A binder for this site on a bacterial response regulator faced a mixed chemical problem. Acidic side chains, lysines and exposed hydrophobic groups lay close together across loops and helices, so covering nonpolar surface also meant approaching charges that water would otherwise solvate.

Target sequence: MKKILIIEDEETISSMYKAGLEDEGHQIIVAKDGEEGFIKAKEGKPDLILLDIILPKIDGFGVLKKLKEDATTKGIMVVMLTNLGQEDDKGKAKKIGAIDYWVKADYTPSEVSKKIGKLLS

Starting antibody Fv: VH: EVQLVESGAEVKKPGSSVKVSCKASGYTFGDYAIHWVRQAPGQGLEWMGGILPFVDKTYYAQKFQGRVTITADESTSTAYMELSSLRSEDTAVYYCARATGGPFSVMAVWGQGTTVTVSS VL: QSALTQPASVSGSLGQSVTISCTGTSSDGGRLYDVSWYQQHPGKAPNLMIYETTRASGVSNRFSGSKSGNTASLTISGLQAEDEADYYCSSFVKSELIVFGGGTKLTVL

Predicted complex (target, then binder):
Amino acid sequence: MKKILIIEDEETISSMYKAGLEDEGHQIIVAKDGEEGFIKAKEGKPDLILLDIILPKIDGFGVLKKLKEDATTKGIMVVMLTNLGQEDDKGKAKKIGAIDYWVKADYTPSEVSKKIGKLLS
Amino acid sequence: EVQLVESGAEVKKPGSSVKVSCKASGYTFGDYAIHWVRQAPGQGLEWMGGILPFVDKTYYAQKFQGRVTITADESTSTAYMELSSLRSEDTAVYYCARATGGPFSVMAVWGQGTTVTVSS
Amino acid sequence: QSALTQPASVSGSLGQSVTISCTGTSSDGGRLYDVSWYQQHPGKAPNLMIYETTRASGVSNRFSGSKSGNTASLTISGLQAEDEADYYCSSFVKSELIVFGGGTKLTVL
């Protein structure tokens, strides 16, 4: 059992991923914008963060930068989970410190849950 | 003091391009998004797009996708907006504005505006 | 069409209060995210007045913002002649990113 923070502003989407991950025995925290996401990462100390890019207030690149600059959160694994599929966005995220970049259209929620299980094992 | 100073007024012919600059000062340029907002005579404000300079990430309004290019030069603390294939309805004042944080936060500081006139 | 709808104009007398509405029409779950308000005098750049319910630095306490359901409101109390301007709401909309309302012309009678 691991703690996972989902930073996603669309409740329908976050609920879908949350349900699949809870079925795998993980504890799920949800943040609905980039400011809340950073706060919950510091307070919740998750083992992994799923981070969307298109978010209100601070976008996913801004959140990723803040996470990797803060001593208390920079060690947390961050996977981008987003509809943006451009290769230069993947490179930018990895340069800042994301461990992987998943395009939502390429994977079902079940496949995402399995990929997360492998990262946390 | 945060300031944004835009380049001077332009008169352009239909079919040409315009590139407006926005020189920023008083803050760490890479840390804050710069947006471009235009306003045609007698009309409302229209967001065109923005850039987050530290990562060179651009976002564009759907209406302008393919015609607008937004860039930033951290070494000169300057953002640029280039609009191509100009038409008469592109006649407007073009503003740059700095967000207070991430690219979708509020626009607290505005440039003075650049008037672009497209006429034959 | 903007995803944010404002009345085209409102008017009020000196010393009275007016309220300008901004209603979301977005399909992103019907959620109106935090709204900001900008004032624009003729020939000038827009000026940030309110973000969420917080006044921007230097803005008079006669200006207040509120939100109820899918509608945000800017209220200006104690109307003064210099309040005559155009007012724009703005918000994040997932499908459009940044959106401005169509603007409201305030006339002080």
């Amino acid at each position: 059992m691991k703690k996972i923070l989902i930073i996603e502003d669309e409740e329908t989407i976050s609920s879908m991923y949350k349900a699949g991950l809870e079925d795998e025995g993980h504890q799920i925290i949800v943040a609905k914008d980039g400011e809340e996401g950073f706060i919950k990462a510091k307070e919740g100390k998750p083992d992994l963060i799923l981070l969307d890019i298109i978010l209100p207030k601070i976008d996913g690149f801004g959140v990723l930068k803040k996470l990797k600059e803060d001593a208390t959160t920079k060690g947390i694994m961050v996977v981008m989970l987003t509809n943006l599929g451009q290769e230069d966005d993947k490179g930018k995220a990895k340069k800042i410190g994301a461990i992987d970049y998943w395009v939502k259209a390429d994977y079902t929620p079940s496949e995402v849950s399995k990929k997360i299980g492998k990262l946390l094992s | 003091e945060v300031q944004l100073v835009e380049s001077g007024a332009e008169v352009k012919k239909p079919g040409s391009s315009v590139k407006v600059s926005c020189k920023a000062s008083g803050y760490t340029f890479g840390d804050y998004a710069i947006h471009w907002v235009r306003q045609a005579p007698g009309q409302g404000l229209e967001w065109m797009g923005g850039i987050l300079p530290f990562v060179d990430k651009t976002y564009y309004a759907q209406k302008f996708q393919g015609r607008v290019t937004i860039t930033a030069d951290e070494s000169t603390s300057t953002a640029y907006m280039e609009l191509s294939s100009l038409r008469s309805e592109d006649t407007a004042v073009y503003y740059c504005a700095r967000a207070t944080g991430g690219p979708f936060s509020v626009m607290a500081v505005w440039g003075q505006g650049t008037t672009v006139t497209v006429s034959s | 069409q903007s995803a944010l709808t404002q009345p085209a104009s409102v008017s009020g007398s000196l010393g009275q209060s007016v309220t300008i509405s901004c209603t979301g029409t977005s399909s992103d779950g019907g959620r109106l995210y935090d709204v900001s308000w900008y004032q624009q005098h003729p020939g000038k750049a827009p000026n940030l007045m309110i973000y969420e319910t917080t006044r921007a630095s230097g803005v008079s306490n006669r200006f207040s913002g509120s939100k109820s359901g899918n509608t945000a409101s800017l209220t200006i109390s104690g109307l003064q002649a210099e309040d005559e301007a155009d007012y724009y709401c703005s918000s994040f909309v997932k499908s459009e990113l940044i959106v401005f309302g169509g603007g409201t012309k305030l006339t002080v009678l």

Every structure and binding outcome described here was computed rather than measured. The prefixes H: and L: mark the antibody's heavy and light chains, each numbered sequentially, and unprefixed residues belong to the target. Each variant was made from, and compared with, the best design so far, called the incumbent.

## Variant H:F54Y

H:F54Y was predicted to bind about as well as the starting design, which remained the incumbent. In CDR-H2, the phenylalanine had rested against Phe61 and Lys65, whereas tyrosine touched only Lys65. The salt bridge from H:Asp31 to Lys65 and the contact of H:Val55 with Lys92 also disappeared. The contacts did not explain why these losses were tolerated.

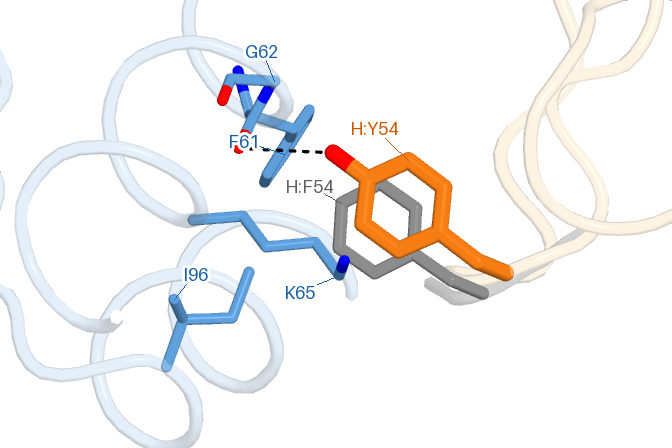
H:F54Y beside Phe61, Lys65 and Ile96, with the old side chain gray, the new one orange and target residues blue. These views use one predicted model apiece and draw its polar contacts as dashes; the discussion ignores those that don't recur across predictions.

## Variant H:D31W

With H:D31W, predicted binding dropped. The CDR-H1 aspartate had formed a salt bridge with Lys65, while tryptophan lay against Lys65 and Glu69. The added surface apparently did not repay the lost charge pair, and aspartate was retained.

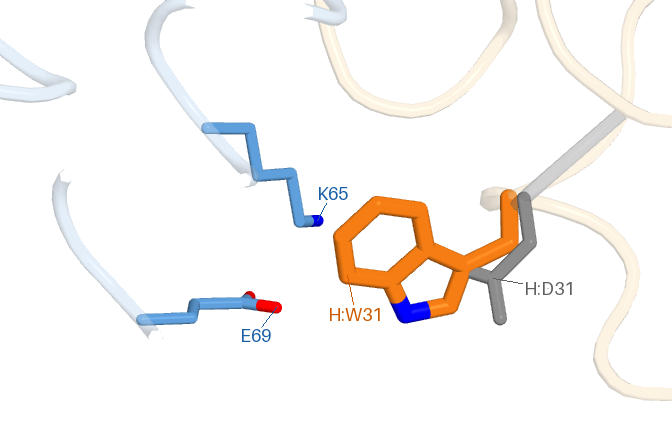
H:D31W with Lys65 and Glu69.

## Variant L:Y33D

An antibody carrying L:Y33D was expected to hold the target far more weakly, and was set aside. The CDR-L1 tyrosine had covered Pro56, and the variant could not be placed reliably. Aspartate removed that cover and probably brought an unfavorable negative charge near the target's Asp9 and Asp33.

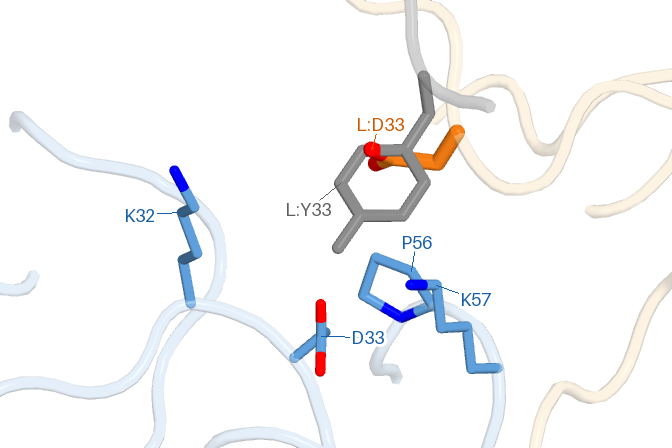
L:Y33D laid onto the incumbent's pose, near the target's Lys32, Asp33 and Pro56.

## Variant L:Y33R

When L:Y33R was introduced, the modelled complex was about as tight as before, and the incumbent stood. Arginine left Pro56 to lie against Asp9, forming a salt bridge and a hydrogen bond to its backbone. A close approach of like charges, L:Arg31 and Lys32, also vanished. These changes plausibly offset the lost ring contact, as aspartate had not.

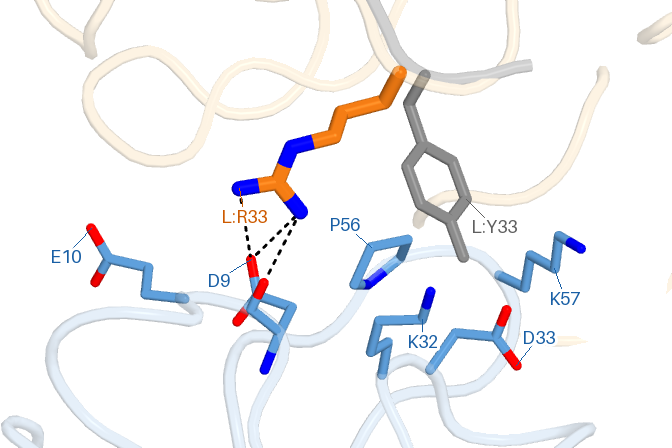
L:Y33R with Asp9, Lys32 and Pro56.

## Variant L:L97G

The prediction classed L:L97G as strongly affinity-reducing. The CDR-L3 leucine had made a hydrophobic contact with Ile54, and no dependable binding geometry emerged without it. Glycine probably left Ile54 less covered and may also have loosened the antibody loop. Leucine stayed.

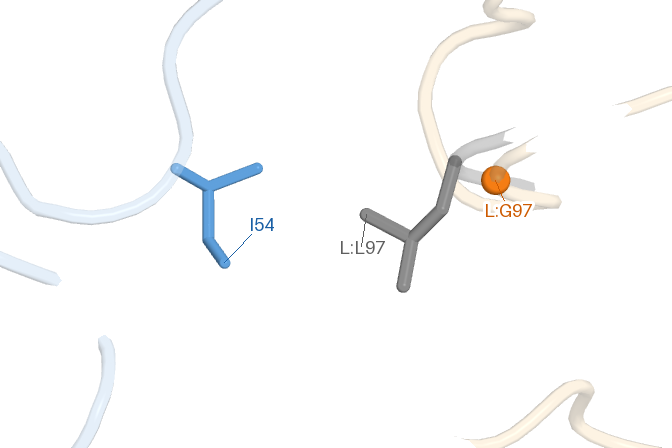
L:L97G laid onto the incumbent's pose, beside Ile54.

## Variant L:F92M

The L:F92M variant was a far worse predicted binder than the incumbent and was discarded. The CDR-L3 phenylalanine had spanned Ile54, Leu55 and Pro56, but the methionine complex was too uncertain to interpret. Although also hydrophobic, a flexible chain presumably could not replace a flat ring against this loop.

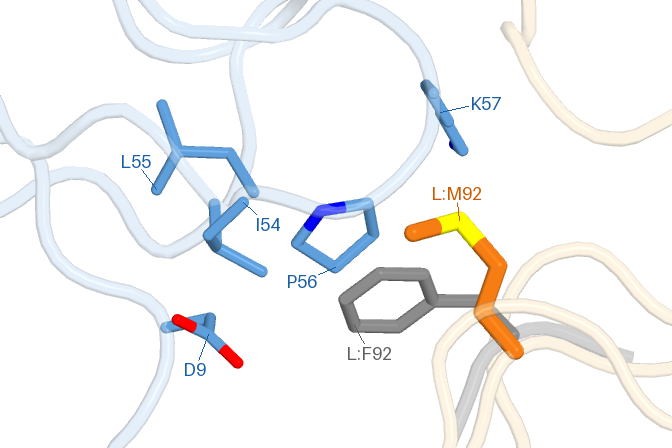
L:F92M superimposed on the incumbent's pose, with Ile54, Leu55 and Pro56.

## Variant H:D31W + H:V55F

Given H:D31W + H:V55F, computed binding fell sharply, and neither mutation was kept. H:Asp31 had paired with Lys65, and H:Val55 in CDR-H2 had nestled among Phe61, Lys92 and Ile96. The variant had no trustworthy pose. Since H:D31W alone had cost less, crowding by phenylalanine may have added to the damage, although H:V55F was not tested separately.

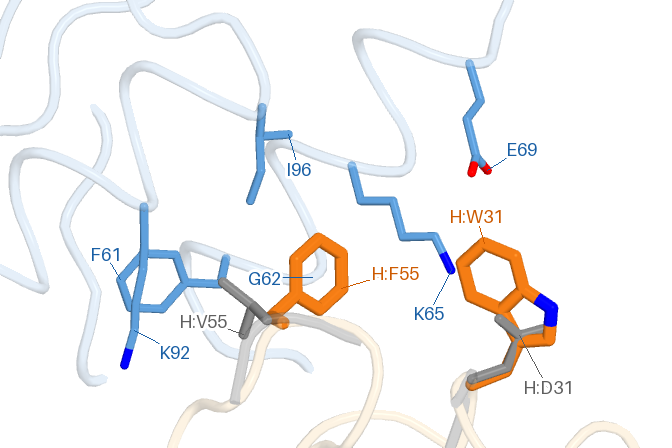
H:D31W + H:V55F laid onto the incumbent's pose, with Phe61, Lys65, Lys92 and Ile96.

## Variant L:K94F

With L:K94F, the target was predicted to be held far more weakly, so lysine remained. This CDR-L3 residue had formed salt bridges with Glu8, Asp9 and Asp52, lain along Asp9, Glu10 and Ile54, and hydrogen-bonded to the Ile54 backbone. Phenylalanine offered neither a charge nor a side-chain donor to this acidic cluster, a likely reason that no convincing complex emerged.

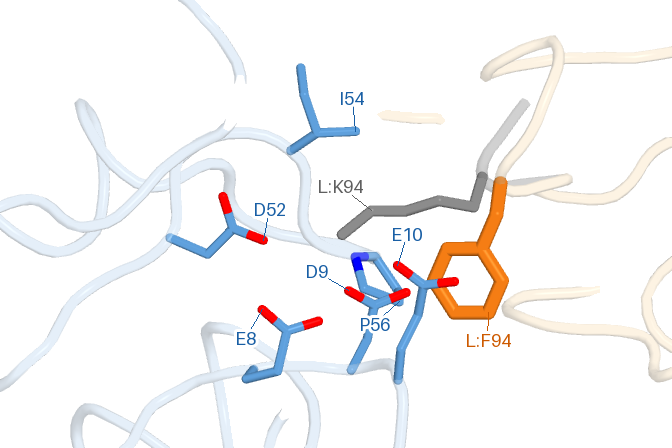
L:K94F overlaid on the incumbent's pose, facing Glu8, Asp9, Asp52 and Ile54.

## Variant H:D31L

Introducing H:D31L made the modelled complex much weaker, and the mutation was dropped. Leucine only grazed Lys65, the aspartate's salt-bridge partner, and H:Phe54 lost contact with Phe61. Like tryptophan, leucine gave up the charge, but it supplied little packing in return, which may explain its larger penalty.

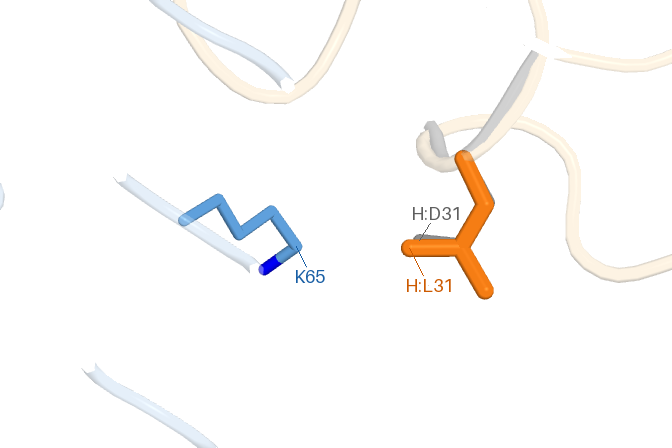
H:D31L beside Lys65.

## Variant H:F104W

H:F104W was classed as affinity-enhancing in the prediction and gave a new incumbent. This CDR-H3 position kept its main-chain hydrogen bond with Lys57 and its contact with Asp59, while its other packing moved from Lys57 to Ile58. Tryptophan also hydrogen-bonded to the Leu55 backbone, and L:Asp34 to that of Lys57.

Unlike a phenyl ring, an indole combines aromatic surface with an NH donor, which probably suited the loop's accessible backbone. The gains appeared to outweigh the lost packing of H:Tyr59 against Ile54 and Asp59, and of H:Pro103 against Asp59.

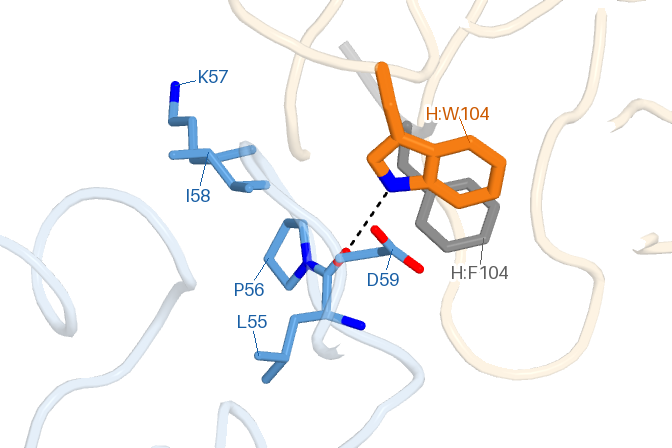
H:F104W with Leu55, Lys57, Ile58 and Asp59.

## Variant L:E96R

The L:E96R variant was computed to be about as good a binder as the incumbent and was not carried forward. Neither residue at this CDR-L3 position touched the target consistently, although H:Pro103 gained contact with Lys57. The charge reversal probably lay too far from the target to matter.

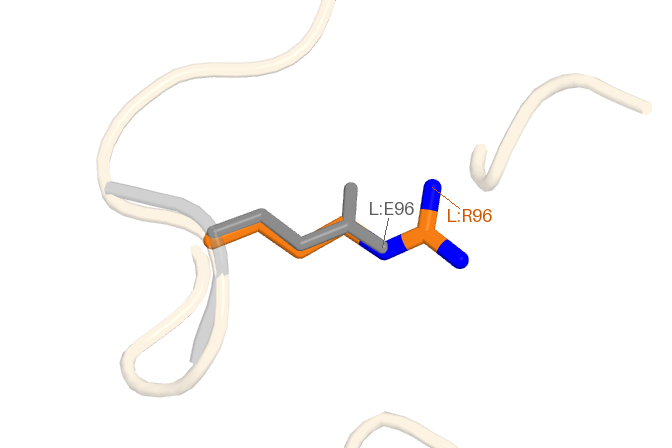
L:E96R, with no target residue near enough to be drawn.

## Variant H:V55R + L:D34M

Predicted binding dropped steeply with H:V55R + L:D34M, and the incumbent stayed. H:Val55 had contacted Phe61, Lys92 and Ile96, while L:Asp34 in CDR-L1 had held Lys57 through packing, a salt bridge and a hydrogen bond to its backbone. The variant's placement was uncertain. Arginine near Lys92 and the loss of an acid beside Lys57 were both plausible liabilities, but their effects could not be separated.

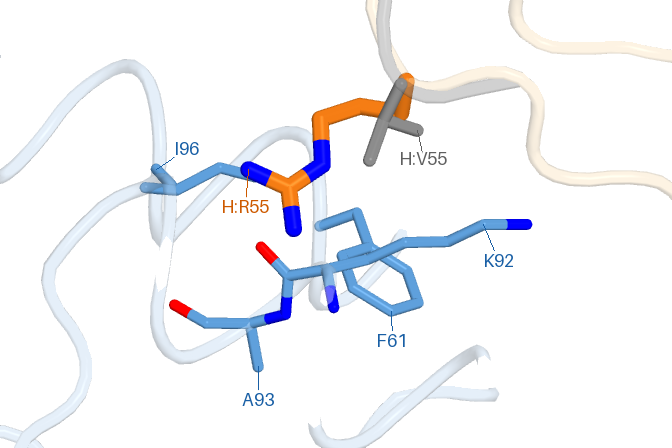
H:V55R laid onto the incumbent's pose, among Phe61, Lys92 and Ile96.

## Variant L:F92V

Adopting L:F92V was expected to loosen the hold on the target greatly, so phenylalanine was kept. No reliable pose was found, and valine was probably too short to cover Ile54, Leu55 and Pro56 as the ring had. Together with the methionine result, this suggested that hydrophobicity was insufficient without a matching size and shape.

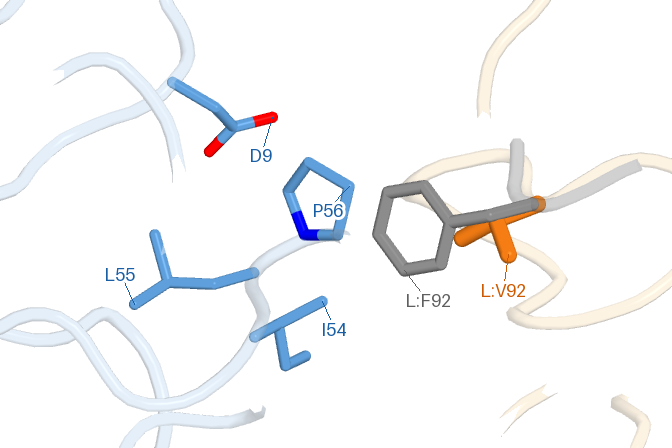
L:F92V superimposed on the incumbent's pose, with Ile54, Leu55 and Pro56.

## Variant L:D34Y

When L:D34Y was introduced, the predicted complex was far weaker, and aspartate was retained. The new geometry could not be established, but tyrosine lacked the charge that had paired with Lys57 and may have been too bulky for the space. This time the loss at position 34 came without any accompanying heavy-chain mutation.

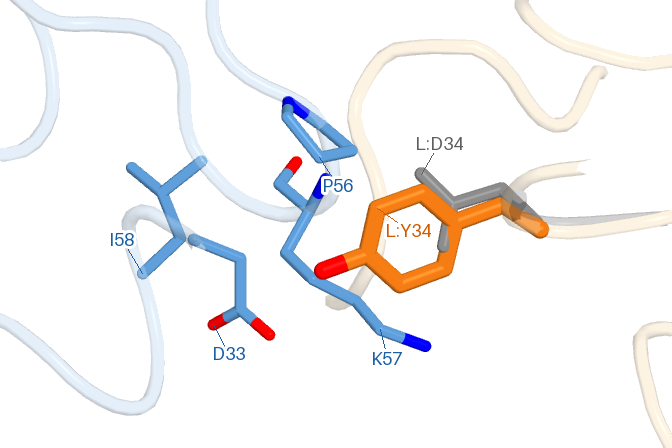
L:D34Y overlaid on the incumbent's pose, near Pro56, Lys57 and Ile58.

## Variant H:P103D

The computation classed H:P103D as affinity-enhancing, and it joined H:F104W in the incumbent. The CDR-H3 proline had only brushed Lys57, whereas aspartate lay against it and formed a salt bridge. L:Glu52 also paired with Lys57, and L:Tyr33 gained packing and a hydrogen bond with Asp9, while L:Asp34 lost its bond to the Lys57 backbone. Fuller engagement of the lysine probably contributed to the gain.

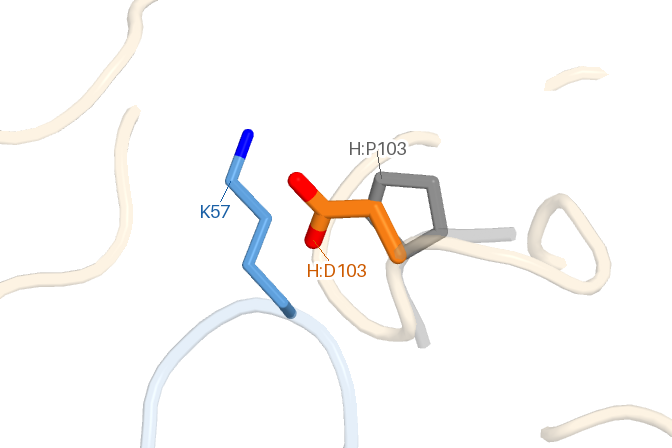
H:P103D beside the target's Lys57.

## Variant H:G101D + H:D103Y

H:G101D + H:D103Y gave a better predicted binder than the incumbent, and both CDR-H3 mutations were adopted. Tyrosine kept contact with Lys57 without the salt bridge, and position 101 made no persistent target contact before or after. H:Phe54 reached Ile96. L:Asp34 gained contact with Pro56 and exchanged its Lys57 salt bridge for a hydrogen bond to that residue's backbone, while L:Tyr33 let go of Asp9.

The ring may have suited the lysine's aliphatic stem, and H:Asp101 may have shaped the loop or preserved its negative charge. Neither mutation could be credited alone.

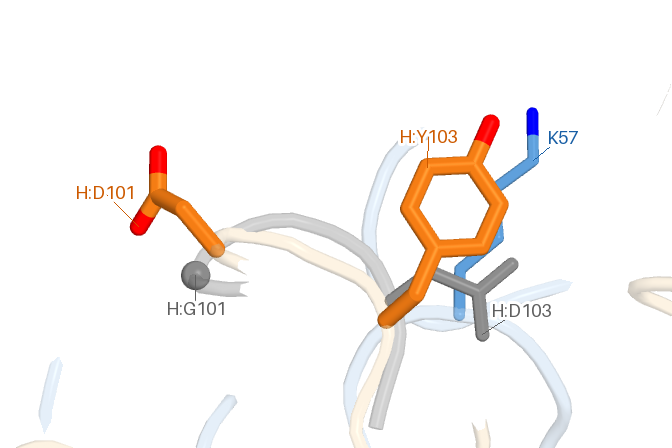
H:G101D + H:D103Y with the target's Lys57.

## The resulting interface

The best design carried H:G101D + H:P103Y + H:F104W relative to the start, with the light chain unchanged. It was predicted to bind far better than the starting antibody, and its interface was modelled with confidence.

Final sequence: VH: EVQLVESGAEVKKPGSSVKVSCKASGYTFGDYAIHWVRQAPGQGLEWMGGILPFVDKTYYAQKFQGRVTITADESTSTAYMELSSLRSEDTAVYYCARATDGYWSVMAVWGQGTTVTVSS VL: QSALTQPASVSGSLGQSVTISCTGTSSDGGRLYDVSWYQQHPGKAPNLMIYETTRASGVSNRFSGSKSGNTASLTISGLQAEDEADYYCSSFVKSELIVFGGGTKLTVL

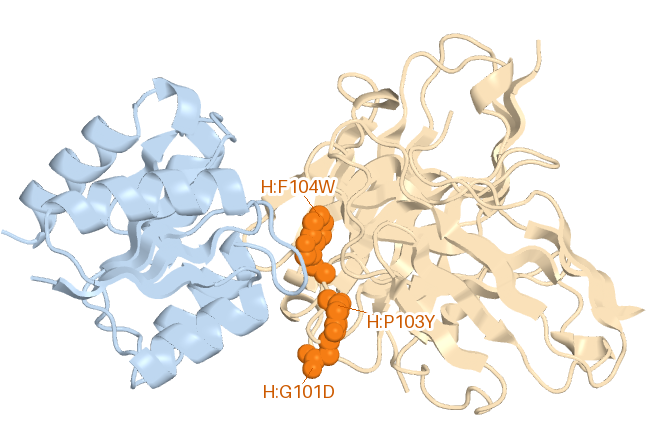
The final complex, with the target pale blue, the binder pale orange and side chains that differ from the start as orange spheres.

The predictions favored a close fit around the target loop from Ile54 to Asp59. That meant an aromatic ring at L:92, leucine at L:97 against Ile54, and tryptophan at H:104 for both packing and hydrogen bonding to the backbone. Lys57 was best served by a small acid at L:34 and a side chain lying against it at H:103, either aspartate or, better, tyrosine accompanied by H:Asp101.

On either side, the models favored lysine at L:94 for the cluster of Glu8, Asp9 and Asp52, and aspartate at H:31 for Lys65. The helical patch around Phe61 and Ile96 was met by an aromatic residue at H:54 and a compact valine at H:55, although that valine was only ever replaced alongside another mutation. L:33 accepted tyrosine or arginine. The predictions argued against placing an acid there, trading the charges at H:31, L:34 or L:94 for hydrophobic bulk, and trimming the side chains that covered Ile54.